Engineer: What is the target?

Analyst: It is a TIGR03667 family PPOX class F420-dependent oxidoreductase from unclassified Chloroflexota, possibly just one domain. The site covers several strands, their neighbouring loops and part of a helix.

Engineer: The target sequence is: MSEKLEKRLQEEAICWLTTVRQDGLPQPTPVWFLWQEGIFLIYSQPHARKVRNIRANPRVAINLNSDEWSNEVAIFYGRASLDFQPTPAHQVEAYLAKYRQGVADLGITPEEMAGEYSTAIWVVPDFVREE

The starting design, a 94-residue minibinder, is: SLKIKYVFVPLGERQLEIPKDDKESIEDYKKRAAALITHVGKQQKLKPEIYEEAIKNVEEAIKKAIEAVPNVPLGKTGVVSAPNVSLVFTNVPN

How do they meet?

Analyst: The binder's second strand pairs with the target's backbone at Leu82 and Phe84, the following loop lies by target Arg79, and the first helix covers target Trp122. All structures and effects on binding here are computed, from a model's assessment of the interface, and none is measured.

Engineer: What happens with Glu17Gln in the binder's second strand and His39Ala in its first helix?

Analyst: Predicted binding is much weaker. Gln17 keeps the backbone pairing but loses the salt bridge to target Arg55. Ala39 still touches target Ile39 but no longer reaches Gln36, Glu37 or Trp122. Either loss could be responsible.

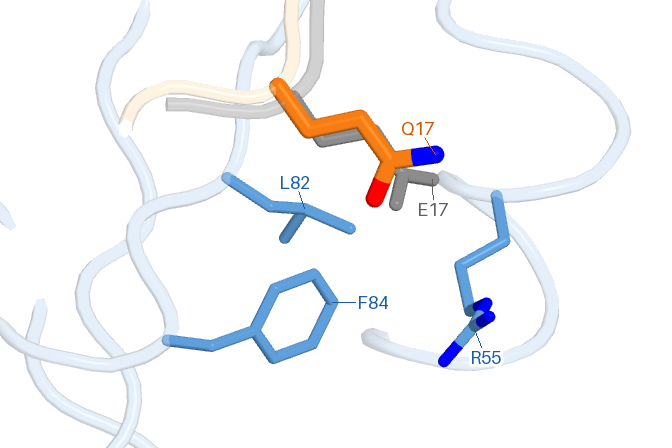
Glu17Gln beside target Arg55, Leu82 and Phe84, with the old side chain gray, the new one orange and the target's residues blue. These views use one predicted model apiece and draw its polar contacts as dashes; the discussion ignores those that don't recur across predictions.

Engineer: And Gln15Lys with Glu17Lys, both in that strand?

Analyst: This pair is predicted to be very harmful. Lys17 puts a positive charge beside target Arg55, probably turning attraction into repulsion. Lys15 loses the backbone hydrogen bonds to target Asp83 and Phe84, suggesting a loosened strand.

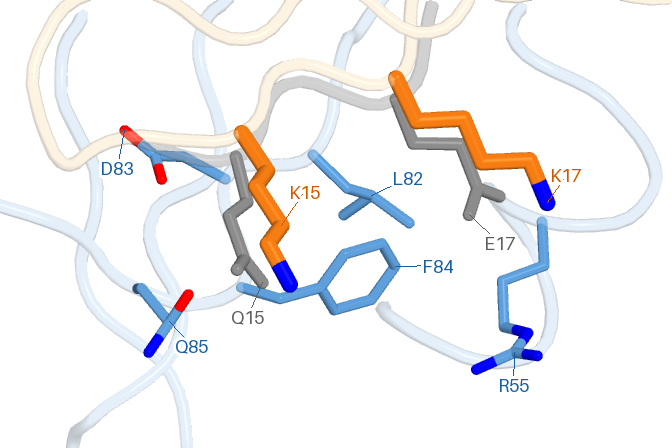
Glu17Lys and Gln15Lys with target Arg55, Leu82, Asp83, Phe84 and Gln85.

Engineer: What about Ala35Arg in the first helix and Thr90Val in the fourth strand?

Analyst: Predicted binding is stronger, and this variant becomes the parent sequence. Ala35 only grazed target Ile39, whereas the long arginine lies against Ile39 and Val124 and hydrogen bonds to the backbone of Glu37 and Gly38. Position 90 has no lasting target contact either way, so Arg35 is the likelier cause, though it is not isolated.

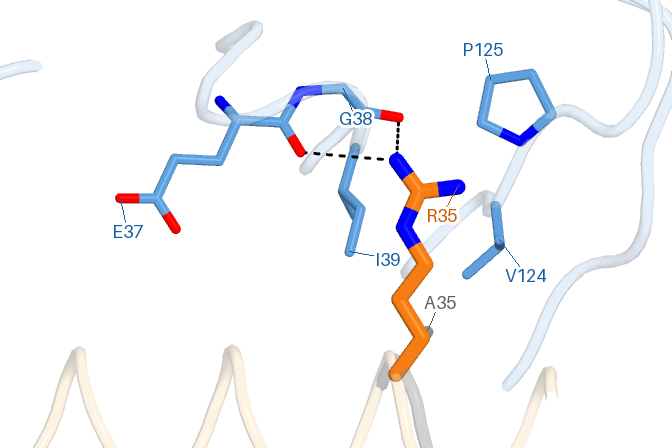
Ala35Arg with target Glu37, Gly38, Ile39, Val124 and Pro125.

Engineer: How do Arg14Ser and Glu17Met fare in the second strand?

Analyst: Together they are predicted to be helpful, and both join the parent sequence. Ser14 trades arginine's hydrogen bonds to target Gln85, Pro86 and Thr87 for one to Asp83. Met17 gives up the salt bridge but rests against target Arg55, Leu82 and Phe84, so its flexible, nonpolar chain may compensate through packing.

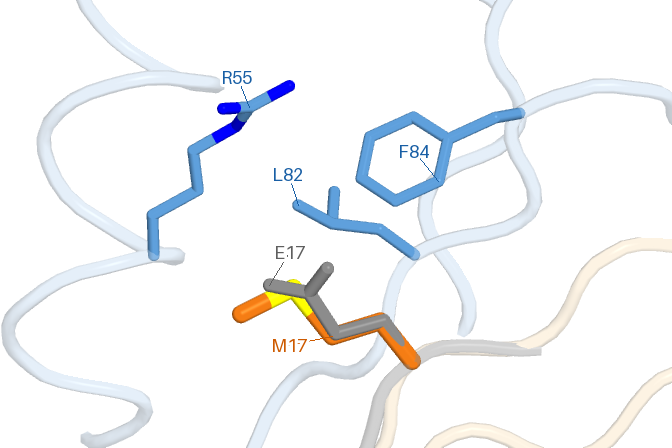
Glu17Met with target Arg55, Leu82 and Phe84.

Engineer: What do Lys20Ile and Asp21Trp do in the loop after that strand?

Analyst: They make predicted binding weaker. Position 20 only brushes target Pro58 before and after. Trp21 still lies against target Pro58 and Arg59 but cannot keep aspartate's salt bridge to Arg79, a plausible cost.

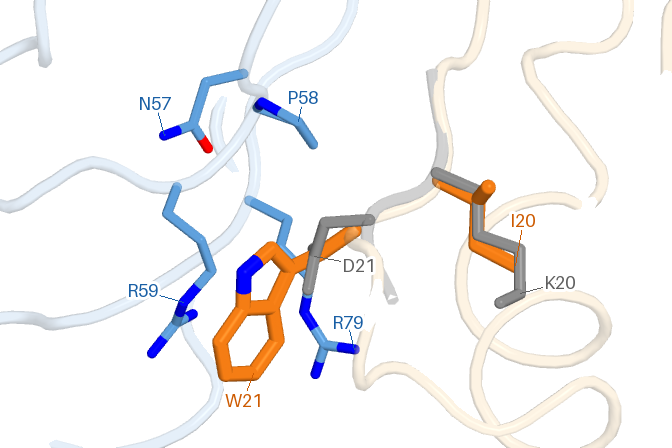
Asp21Trp and Lys20Ile with target Asn57, Pro58, Arg59 and Arg79.

Engineer: Take Met17Ile in the strand with Arg32His in the first helix.

Analyst: That combination is predicted to be harmful. The shorter, branched Ile17 loses packing against target Arg55 and Leu82. His32 removes a positive charge near target Arg79, but also stops packing against it, and swaps a hydrogen bond to Ser81 for one to Asp126. Lost reach at either position may matter.

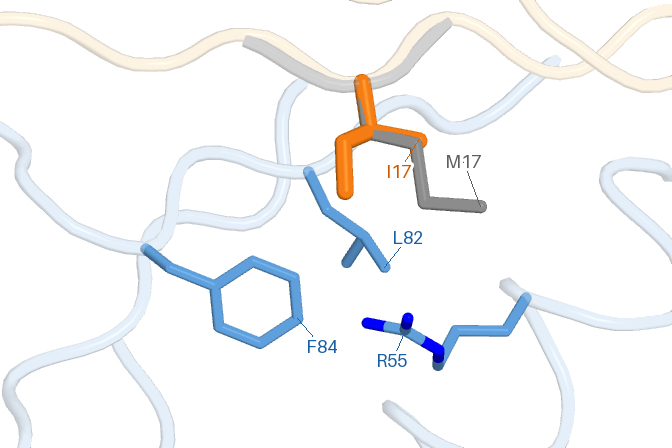
Met17Ile with target Arg55, Leu82 and Phe84.

Engineer: And Asp21Ser with Glu24Arg, in the loop?

Analyst: Predicted binding is far weaker. Both acids formed salt bridges with target Arg79. Ser21 offers it a hydrogen bond instead, while Arg24 pairs with target Asp126 in a shifted pose. That new pairing apparently cannot replace the old ones.

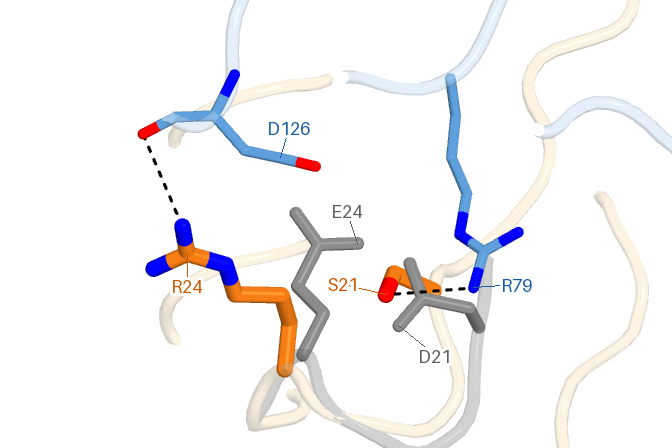
Asp21Ser and Glu24Arg with target Arg79 and Asp126, the old binder superposed on the new pose.

Engineer: What about Lys20Glu and Lys23Tyr in the same loop?

Analyst: For these, predicted binding is weaker. Glu20 still only skims target Pro58, and Tyr23 leans on target Arg59 as lysine did. Binder His39 loses a hydrogen bond to target Glu37, but the local contacts offer no clear explanation.

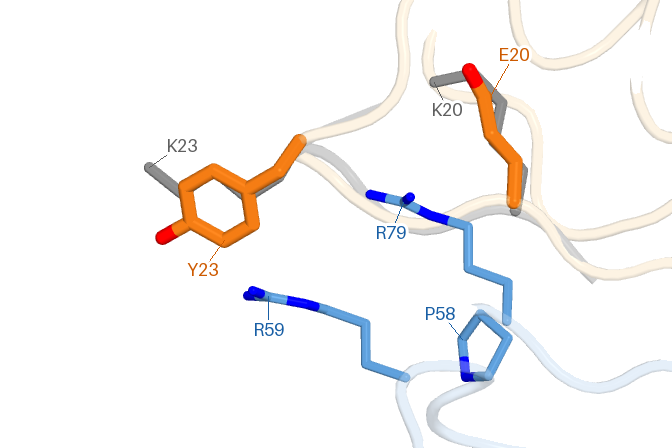
Lys23Tyr and Lys20Glu with target Pro58, Arg59 and Arg79.

Engineer: Suppose the strand takes Ile18Gly and the loop Glu24Arg.

Analyst: The variant is predicted to be very harmful, and no reliable binding arrangement emerges. Glycine removes the side chain that rested on target Ser81 and may make the strand too flexible. Arginine reverses the charge facing target Arg79.

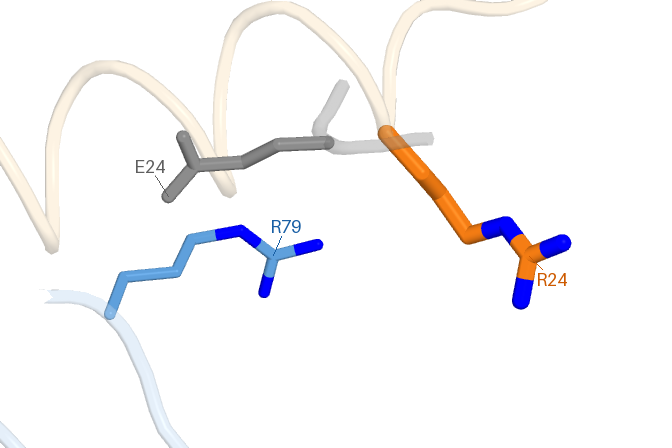
Glu24Arg with target Arg79, the variant superposed on the earlier design's pose.

Engineer: And the loop changes Asp21Asn and Glu24Ala?

Analyst: Predicted binding is weaker here too. Asn21 turns to the backbone of target Ala56, and Ala24 hardly reaches target Arg79. Both original salt bridges disappear, although binder Asp22 forms one with Arg79, perhaps cushioning the loss.

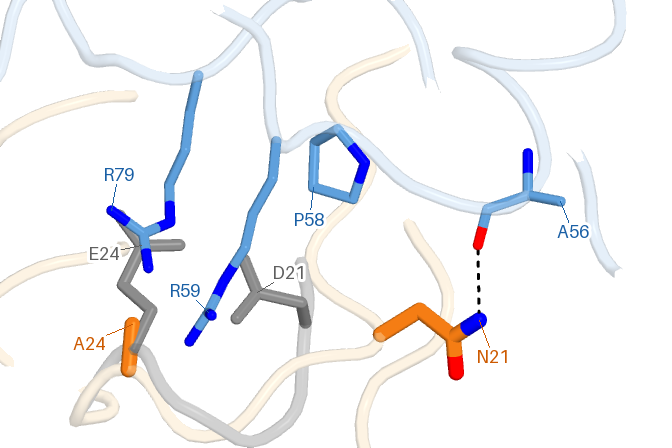
Asp21Asn and Glu24Ala with target Ala56, Pro58, Arg59 and Arg79.

Engineer: How about Gln15Ile in the strand and Leu36Phe in the first helix?

Analyst: They are predicted to be harmful. Ile15 keeps the backbone hydrogen bonds and adds packing against target Phe84, while the larger Phe36 touches target Ser81 as well as Trp122. Elsewhere, binder Lys23 leaves target Arg59 and binder His39 loses its bond to target Glu37, so the added nonpolar bulk may disturb the fit.

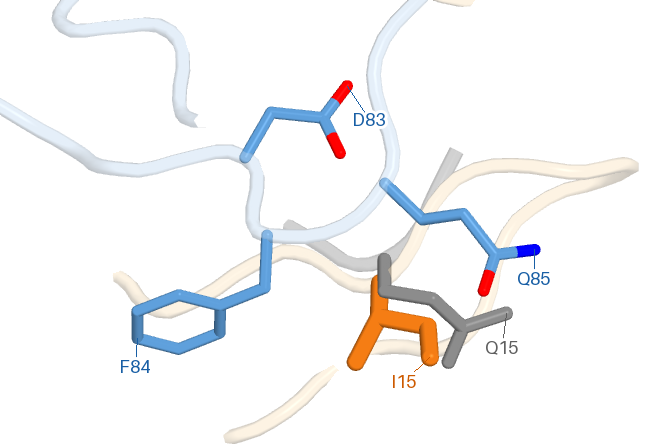
Gln15Ile with target Asp83, Phe84 and Gln85.

Engineer: What comes of Ser14Arg and Leu16Phe in the strand?

Analyst: Much weaker predicted binding. Arg14 replaces serine's hydrogen bond to target Asp83 with a salt bridge and reaches Gln85 and Pro86. Phe16 keeps leucine's contact with Asp83 and adds target Trp122. These gains do not explain the decline, though crowding is possible.

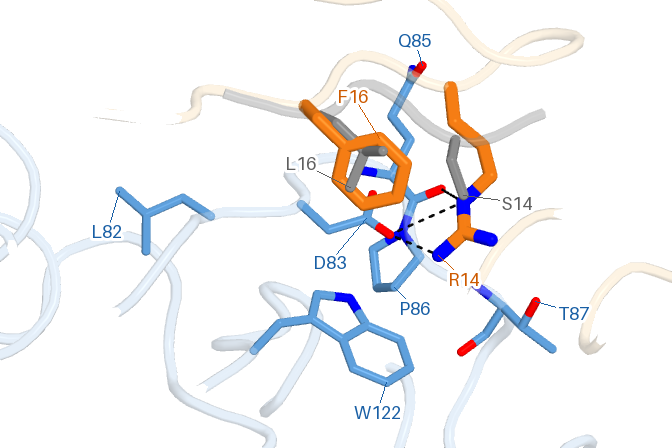
Ser14Arg and Leu16Phe with target Leu82, Asp83, Gln85, Pro86, Thr87 and Trp122.

Engineer: And Met17Glu in the strand with Lys23Asn in the loop?

Analyst: The pair is predicted to be harmless but no better, so the parent sequence stays. Glu17 regains the salt bridge to target Arg55 in place of methionine's wider packing, and Asn23 largely lets go of target Arg59. Glutamate and methionine both seem workable, which hints that Ser14 contributed to the earlier gain.

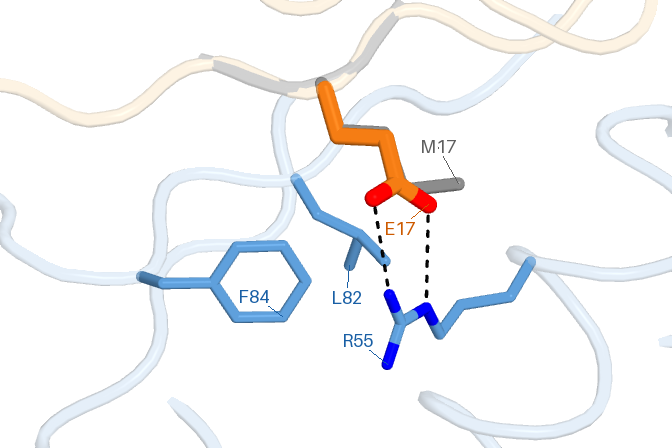
Met17Glu with target Arg55, Leu82 and Phe84.

Engineer: What about Gln15His in the strand and Val40Asn in the first helix?

Analyst: With these, predicted binding is much weaker. His15 still pairs with target Phe84 but loses the contacts with Asp83 and Gln85. Polar Asn40 leaves target Trp122, whose ring probably suits nonpolar valine better. Binder Leu16 also comes away from target Asp83.

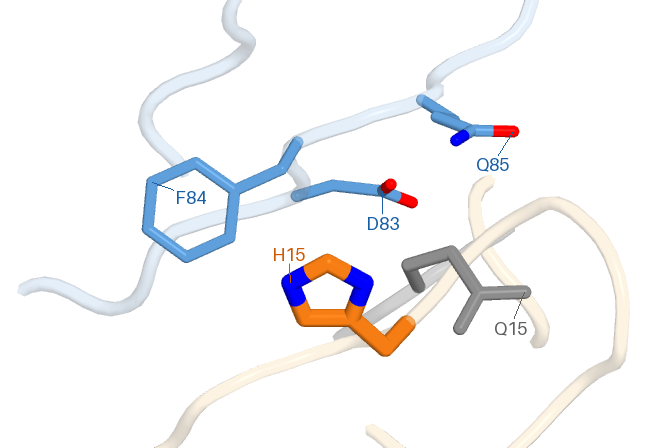
Gln15His with target Asp83, Phe84 and Gln85.

Engineer: Consider Phe8Thr in the first strand and Glu24Tyr in the loop.

Analyst: That variant is predicted to be harmful. Thr8 loses a faint contact with target Phe84. Tyr24 lies against target Arg79 and hydrogen bonds to Asp126, but lacks glutamate's salt bridge. The missing charge is a likely factor, though losing Phe8 could also affect the binder's fold.

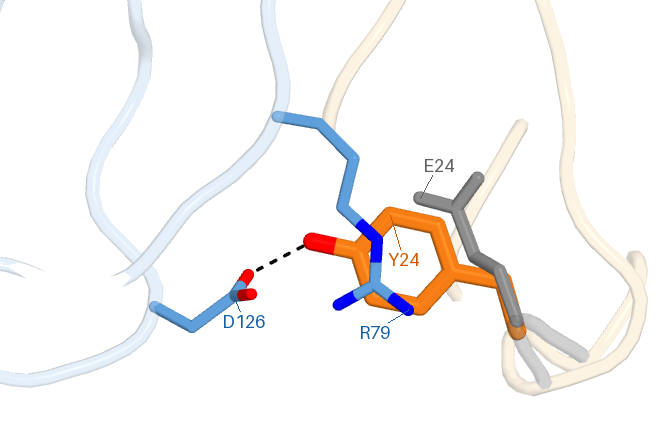
Glu24Tyr with target Arg79 and Asp126.

Engineer: And Gln15Glu in the second strand with Ala61Ser in the second helix?

Analyst: Predicted binding is about the same, and neither change is kept. Glu15 is shaped like glutamine and preserves its contacts with target Asp83, Phe84 and Gln85, so the charge appears tolerated. Position 61 has no persistent target contact with either residue.

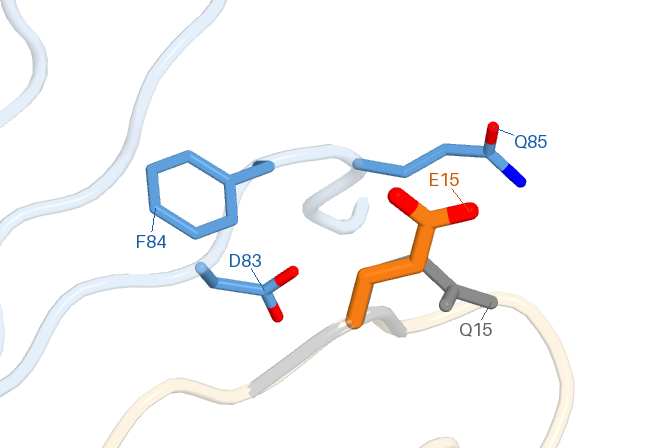
Gln15Glu with target Asp83, Phe84 and Gln85.

Engineer: What do Ile18Glu in the strand and His39Lys in the first helix do?

Analyst: They are predicted to be severely harmful, leaving no dependable pose. Glutamate puts a charge where isoleucine met target Ser81. Lysine removes the ring that nestled among target Gln36, Glu37, Ile39 and Trp122. Either could disrupt the fit.

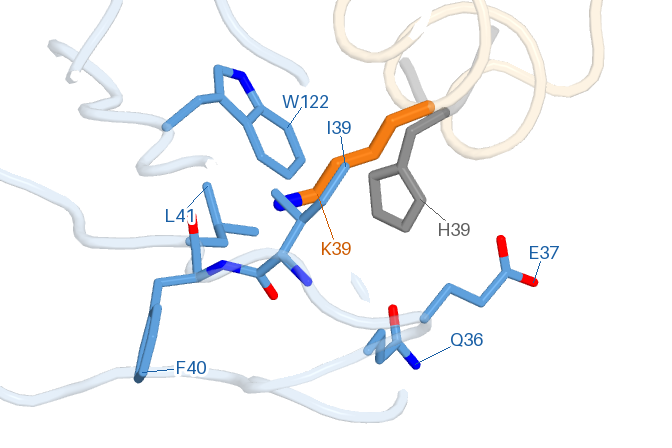
His39Lys with target Gln36, Glu37, Ile39, Phe40, Leu41 and Trp122, the variant superposed on the earlier design's pose.

Engineer: And Leu16Met with Ile18Asn, in the strand?

Analyst: Predicted binding is far weaker, again without a trustworthy pose. Leu16 lay against target Asp83 and Ile18 against Ser81. Methionine stays nonpolar, so asparagine is the likelier culprit. Every variant replacing Ile18 loses its pose, suggesting that this branched, nonpolar residue steadies the strand, although it never changes alone.

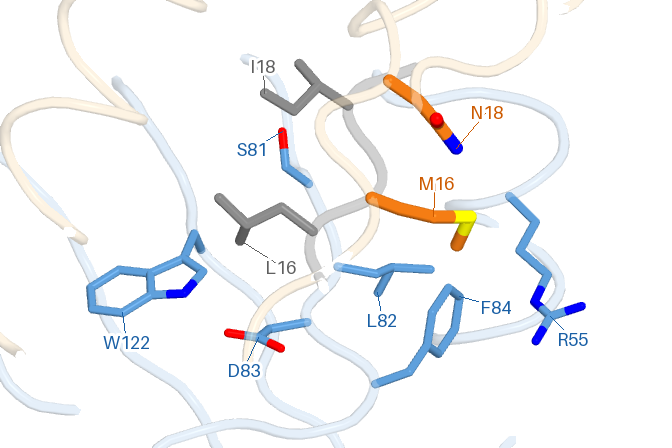
Leu16Met and Ile18Asn with target Arg55, Ser81, Leu82, Asp83, Phe84 and Trp122, the variant superposed on the earlier design's pose.

Engineer: Which design is best overall?

Analyst: The one carrying Arg14Ser, Glu17Met, Ala35Arg and Thr90Val. Its predicted binding is stronger than the starting design's, and its interface is modelled with confidence.

Its sequence is: SLKIKYVFVPLGESQLMIPKDDKESIEDYKKRAARLITHVGKQQKLKPEIYEEAIKNVEEAIKKAIEAVPNVPLGKTGVVSAPNVSLVFVNVPN

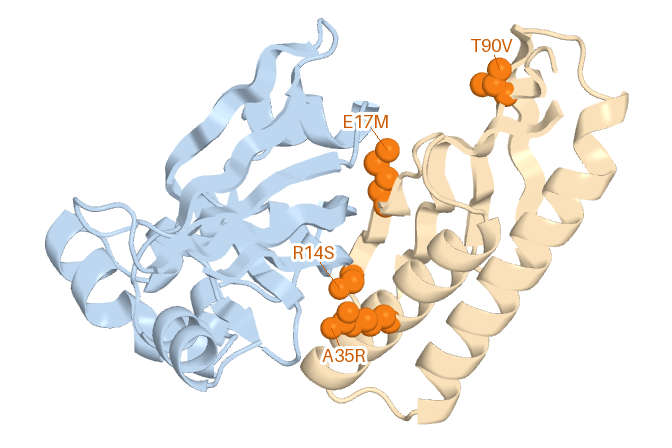
The final complex, with the target pale blue, the binder pale orange and side chains that differ from the start as orange spheres.

Engineer: What does this target want from a binder?

Analyst: The changes come in pairs, so individual preferences are inferences. The predictions favor a binder strand paired with target Leu82 and Phe84, with small, polar Ser14, glutamine or glutamate at 15, Leu16 and nonpolar Ile18. Position 17 suits methionine for packing or glutamate for a salt bridge to target Arg55.

In the binder's loop, they favor acids at 21 and 24 facing target Arg79. In its helix, they favor Arg32 by target Ser81, Arg35 reaching the target backbone at Glu37 and Gly38, and Leu36, His39 and Val40 around target Trp122.

They argue against positive charge at binder positions 17 and 24, glycine or polar residues at 18, and larger aromatic rings at 16, 21 or 36, even where those add contacts.